Designing a minibinder against a DUF2513 domain-containing protein

The target was a DUF2513 domain-containing protein from Bacillota, possibly a single domain of it.

Target sequence: MKLNPDCIRDILLAVEENTGYRKELQISRALPLPEQLQKYDFETVAYHAKQCIMAGLLVKGHPFLRVEIPIADLTPAGHDFLANIRADTNWNRVKQKAKSVGSESLSILIQIASQVITSMLTQLHGF

The starting design was a helical minibinder of 64 residues.

Starting sequence: SEEERIRKLEAALKAVYQFFAAGYSEKRETRRFLRKIKRKYDISDEEAEGTRRSAWKYWRQQNQ

The two are predicted to dock like this:
């Protein structure tokens, strides 16, 4: 399935809101998706959640039934990436730069997001 | 088959979620319903309890 960058950000936002002490997010065909993810079908959410787990952005939970994708939390890397892309202006700039280099892979999005924030910090310090 | 088992578990989980969404939450009613789900979908006690825990957790999050 082709990566949808907006689905990645929406998953990170949904995990931030729906995880915490004794609280996990469960992605399943049997359960309603969180509000942030209701615009996507299950196959899209499941694919992108697995991509986030493999990229080290999400802490995998323990499934009760093996038919769920359990998510316990954001990792520190997941928090950092979400912080870099939370604002629409930053996110749009990250996506535009990813398109200009011909790749919207998750690893490239993560690298570009860090560079966009570093560039902004350099400009602020120059004042 | 493993795919058929997965579909049974998904159907069971959905049914238990709908039970809570319909406003049923009393322990005796829940226990009776889980016995019906266990028989209908031919799932273990552990799997039936798993459907209860997962469905209840989600129901509470959506309504708390």
């Amino acid at each position: 399935m082709k990566l949808n960058p907006d689905c990645i950000r929406d998953i990170l936002l949904a995990v931030e809101e729906n995880t915490g002490y004794r609280k996990e997010l469960q992605i399943s065909r049997a359960l309603p998706l969180p509000e942030q993810l209701q615009k996507y079908d299950f196959e899209t959410v499941a694919y992108h959640a697995k991509q986030c787990i493999m990229a080290g952005l999400l802490v995998k939970g323990h499934p009760f039934l093996r038919v769920e994708i359990p998510i316990a939390d954001l990792t520190p890397a997941g928090h950092d990436f979400l912080a870099n892309i939370r604002a629409d202006t930053n996110w749009n700039r990250v996506k535009q730069k990813a398109k200009s280099v011909g790749s919207e892979s998750l690893s490239i999005l993560i690298q570009i997001a860090s560079q966009v924030i570093t560039s902004m910090l350099t400009q602020l310090h120059g004042f | 088959s493993e795919e058929e088992r997965i579909r049974k578990l998904e159907a069971a989980l959905k049914a238990v979620y709908q039970f809570f969404a319909a406003g049923y939450s009393e322990k005796r009613e829940t226990r009776r319903f889980l016995r019906k789900i266990k028989r209908k979908y031919d799932i273990s006690d552990e799997e039936a309890e798993g459907t209860r825990r997962s469905a209840w957790k989600y129901w509470r999050q959506q309504n708390q």

The site consisted mostly of loops, within target residues R22 to P32 and H62 to P70. It mixed hydrophobic side chains (L31, F64, L65, V67) with polar and charged ones (E24, Q26, R29, R66, E68), and the binder met it with its first and third helices. All structures and binding effects described here came from computation, and none was measured. Each variant was compared with the parent sequence, meaning the best design up to that point.

The first substitution, E to D at position 10, was predicted to be harmless. Glutamate had rested against the target's R29 and V67, whereas the shorter aspartate touched A30. Other contacts were lost on the first helix and gained on the third, perhaps balancing out. The starting design remained the parent.

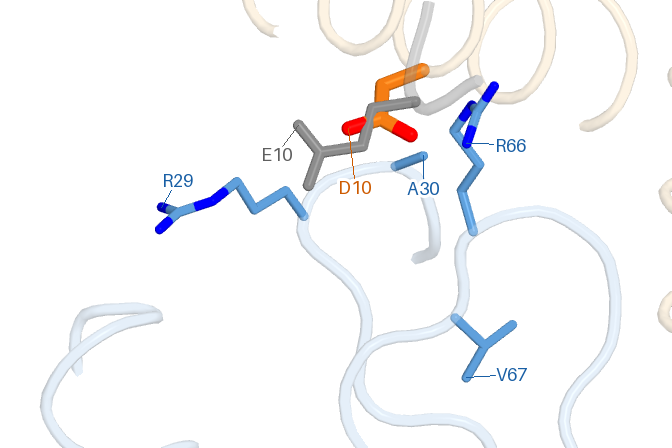
E to D at position 10 near R29, A30, R66 and V67, with the old side chain gray, the new one orange and target residues blue. Each close-up shows one of several predicted models, with close polar atoms joined by dashes; the text goes by what most predictions agree on, which may be fewer bonds.

T to V at position 51 was predicted to be helpful. Threonine had only grazed the target's L65, while valine packed against it. Exchanging a hydroxyl for a methyl group probably suited this hydrophobic neighbor without adding bulk. V51 was carried forward.

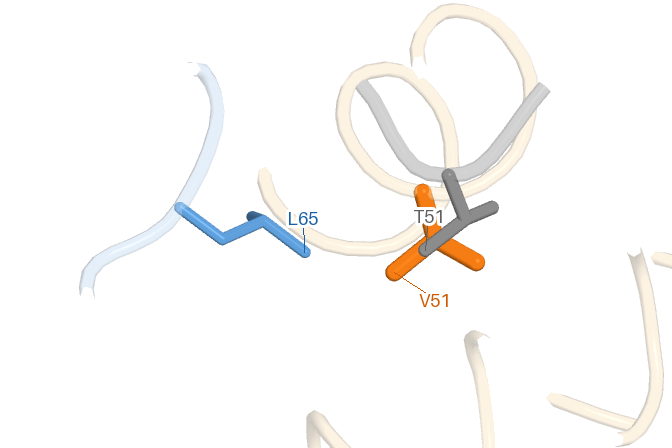
T to V at position 51, beside the target's L65.

E to Y at position 10 was computed to be highly unfavorable, and the complex could no longer be modelled reliably. Since aspartate had been tolerated, the space by the target's R29 and V67 may need a smaller or acidic side chain.

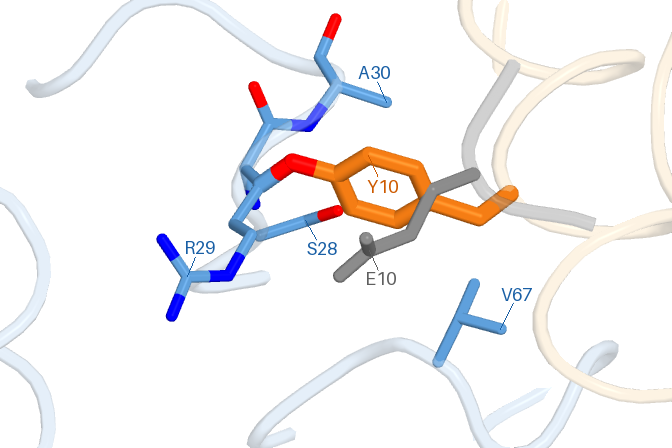
E to Y at position 10, with target residues S28, R29, A30 and V67.

Combining I to Y at position 6 with L to F at position 9 was predicted to impair binding severely. Both original side chains had leaned on the target's V67, and the variant found no convincing placement. Two aromatic rings may have crowded that spot, though neither could be blamed individually.

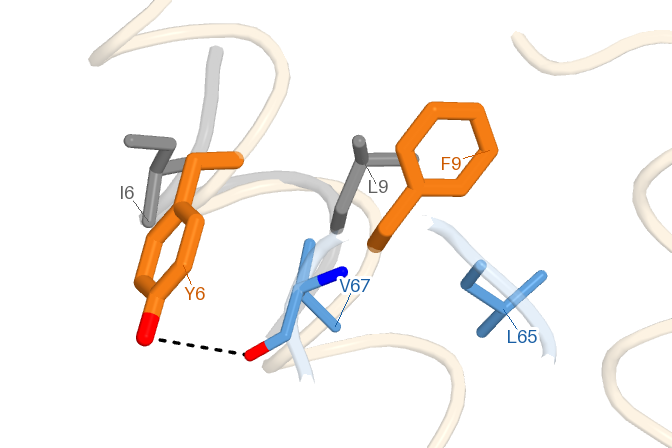
I to Y at position 6 and L to F at position 9, near the target's L65 and V67.

With T to V at position 30 and K to R at position 57, predicted binding was much stronger. Position 30, on the second helix, made no lasting target contact in either form. Lysine 57 had simply lain against the target's F64. Arginine kept that contact and added salt bridges to E24 and E68, packing against Q26, and hydrogen bonds to Q26 and the H62 backbone. The binder's S54 and Y58 also gained hydrogen bonds to Q26. Arginine's broad guanidinium group can serve several partners at once, making it the likelier cause, but it was not tested alone. Both substitutions entered the parent sequence.

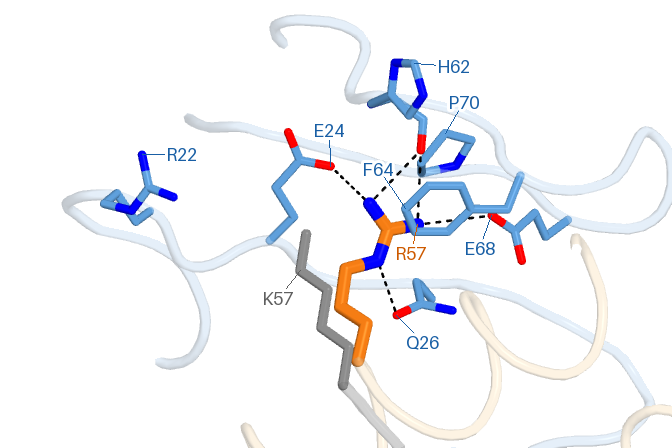
K to R at position 57, among target residues including E24, Q26, H62, F64 and E68.

G to M at position 50 was predicted to be harmful. Glycine had scarcely reached the target's F64 and L65, and methionine did pack against L65. However, the binder's E10 lost a salt bridge to the target's R29, and its L9 and R53 lost packing contacts. Gains at binder Y58 apparently did not compensate.

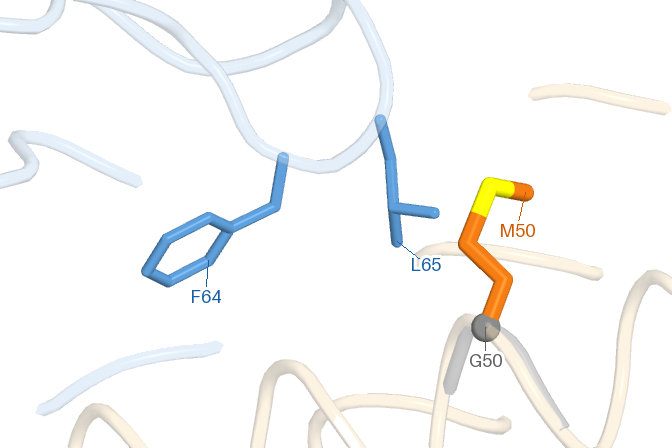
G to M at position 50 near the target's F64 and L65, with the old binder overlaid on the new pose.

G to E at position 50 together with Q to R at position 61 was predicted to be very damaging. Glutamate met the target's L65, a poor partner for a charge. Arginine kept glutamine's contacts with the target's K23 and E24 backbone and added a hydrogen bond to the R22 backbone, though this put positive charge among basic residues. Meanwhile, binder R53 and S54 came off the target's F64. Either substitution could have been responsible.

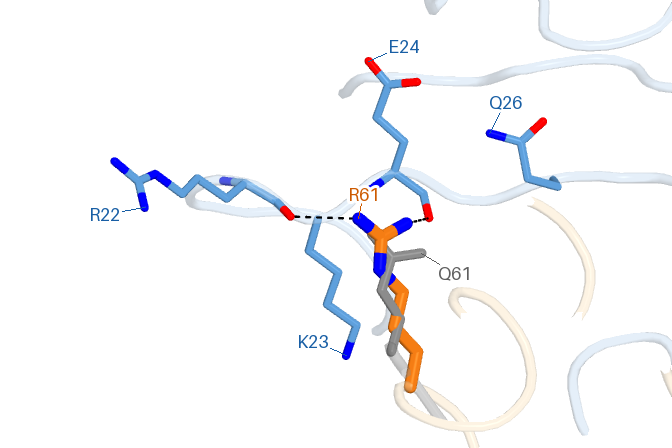
Q to R at position 61, with target residues R22, K23, E24 and Q26.

Predicted binding was weaker with G to V at position 50. Valine packed against the target's L65, but the binder shifted, losing the salt bridge from its E2 to R66 and the contact from its L9 to V67. As with methionine, a local gain seemed to come at the first helix's expense.

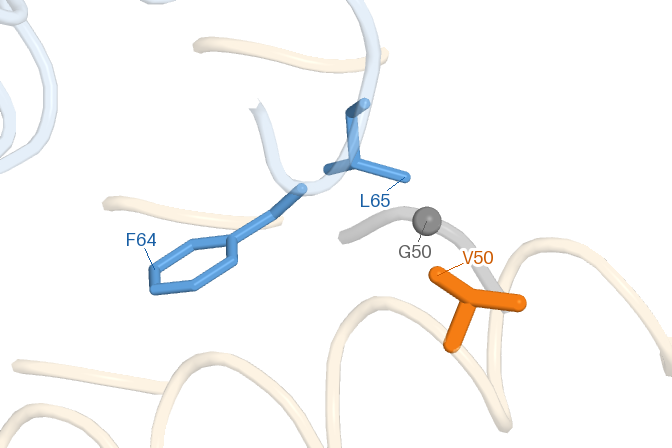
G to V at position 50, beside the target's F64 and L65.

L to I at position 9, paired with R to D at position 53, was computed to be unfavorable. Isoleucine kept the target's V67 and also reached L65, and aspartate still touched F64. Yet binder R57 lost its links to the target's E68 and H62, and binder S54 lost a hydrogen bond to Q26. The new negative charge may have disturbed that network, although the two effects were not separated.

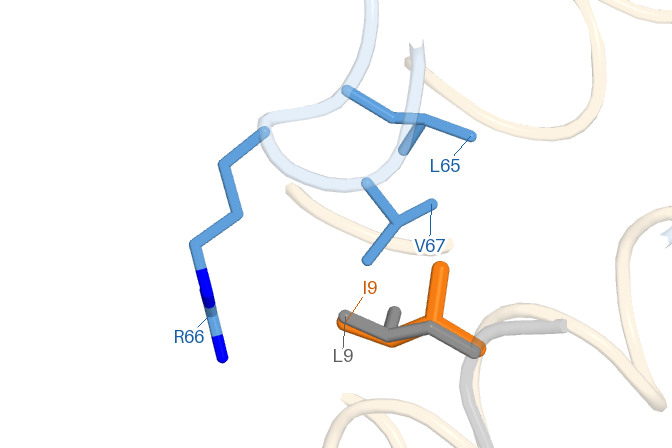
L to I at position 9, near the target's L65, R66 and V67.

L to P at position 13 with Y to F at position 58 was predicted to be severely harmful, leaving no dependable model of the complex. Leucine had nestled among the target's A30, L31 and L65, while tyrosine had packed against Q26, L31 and P32 and hydrogen-bonded to the P32 backbone. Proline tends to break helices and phenylalanine lacks the hydroxyl, so both may have contributed.

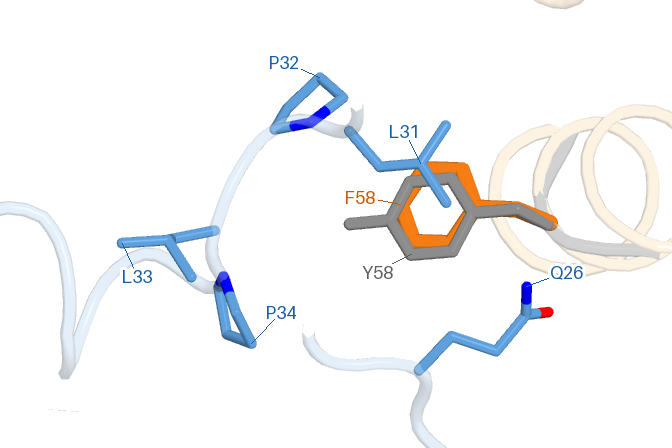
Y to F at position 58 near the target's Q26, L31 and P32, with the variant overlaid on the parent's pose.

S to K at position 54 was predicted to impair binding greatly. Serine had sat against the target's F64, hydrogen-bonding to Q26 and E68. With lysine the binder could not be placed with confidence, suggesting that there was too little room for a long side chain, even with an acidic partner nearby.

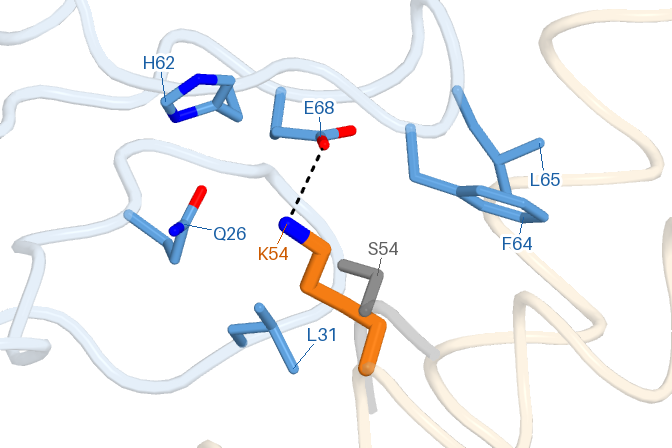
S to K at position 54, among target residues including Q26, F64, L65 and E68.

For Y to F at position 17 combined with G to I at position 50, predicted binding was far weaker. Phenylalanine preserved tyrosine's packing against the target's L31 and P32, and isoleucine made hardly more contact than glycine. The binder shifted, and its L9 and E10 lost the same contacts as with methionine at position 50. That resemblance pointed toward isoleucine without clearing phenylalanine.

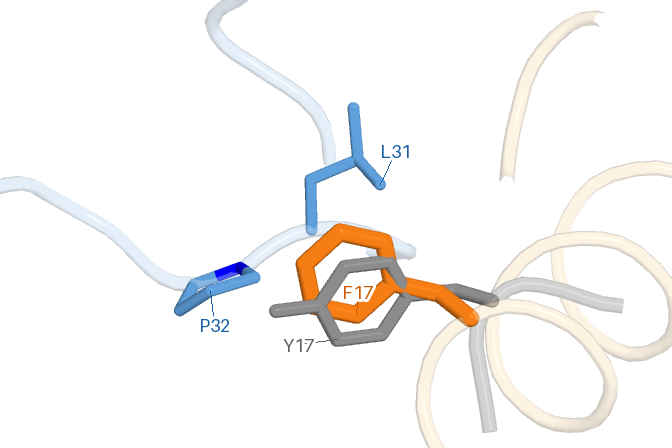
Y to F at position 17, beside the target's L31 and P32.

R to W at position 5 was predicted to be damaging. Arginine had sat close to the target's similarly charged R66, and tryptophan packed against that residue instead. Removing an apparent repulsion might have been expected to help, so the contacts left this result unexplained.

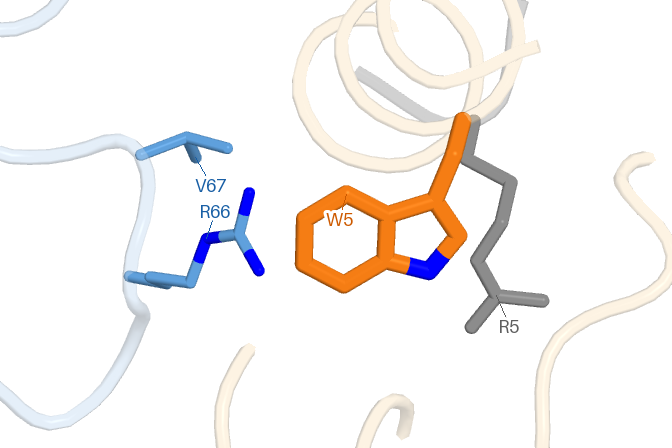
R to W at position 5, near the target's R66 and V67.

E to H at position 47 with R to L at position 57 was computed to be strongly unfavorable. Histidine gave up glutamate's salt bridge to the target's R66 and only brushed L65. Leucine retained the contact with F64 but none of arginine's polar interactions, and binder E2 also lost its bridge to R66. The result was consistent with a need for charge pairing, without showing which position mattered more.

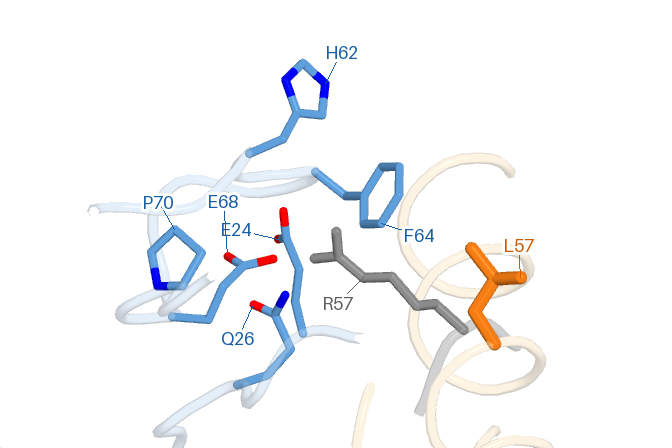
R to L at position 57, among target residues including E24, Q26, F64 and E68.

Y to E at position 58 was predicted to impair binding. Of tyrosine's contacts with the target's Q26, L31 and P32, glutamate kept only L31. A flexible, charged side chain probably covered this largely nonpolar patch less well than the ring had.

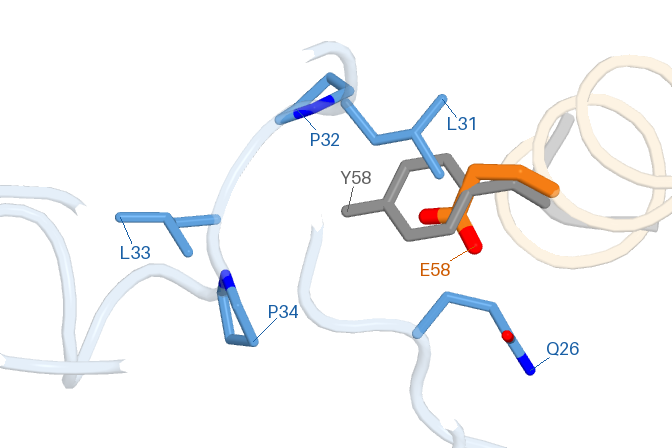
Y to E at position 58, near the target's Q26, L31 and P32.

Q to N at position 61 was predicted to be advantageous. Both amides packed against the target's K23 and hydrogen-bonded to the E24 backbone, so the contacts offered no clear reason. The shorter side chain may have given up less freedom in making them. N61 was kept.

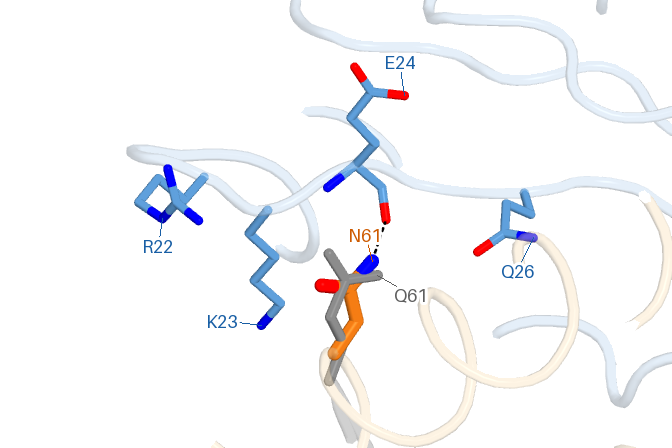
Q to N at position 61, with target residues R22, K23, E24 and Q26.

This variant was the best overall, carrying V30, V51, R57 and N61. Its interface was modelled with confidence, and its predicted binding was much stronger than that of the starting design.

Final sequence: SEEERIRKLEAALKAVYQFFAAGYSEKREVRRFLRKIKRKYDISDEEAEGVRRSAWRYWRNQNQ

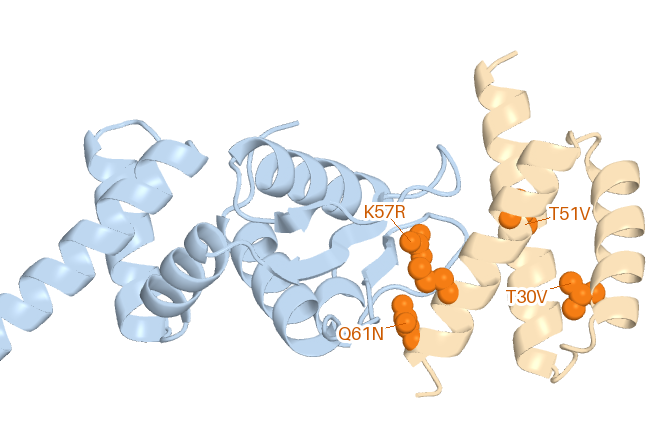
The final complex, with the target pale blue, the binder pale orange and side chains that differ from the start shown as orange spheres.

Against this target, the predictions favored a polar network on the third helix, with arginine at binder position 57 reaching the target's E24, Q26 and E68, a small serine at 54 and asparagine at 61. Around it they favored hydrophobic packing: valine at 51 against the target's L65, tyrosine at 58 over L31 and P32, and the original I6, L9, L13 and Y17 along the first helix, although those four were only changed in pairs with other substitutions. Position 10 suited an acidic residue, and position 5 did better with arginine than tryptophan. The predictions argued against replacing glycine 50, adding bulk at 10 or 54, placing aromatic rings at both 6 and 9, or putting an acid at 58.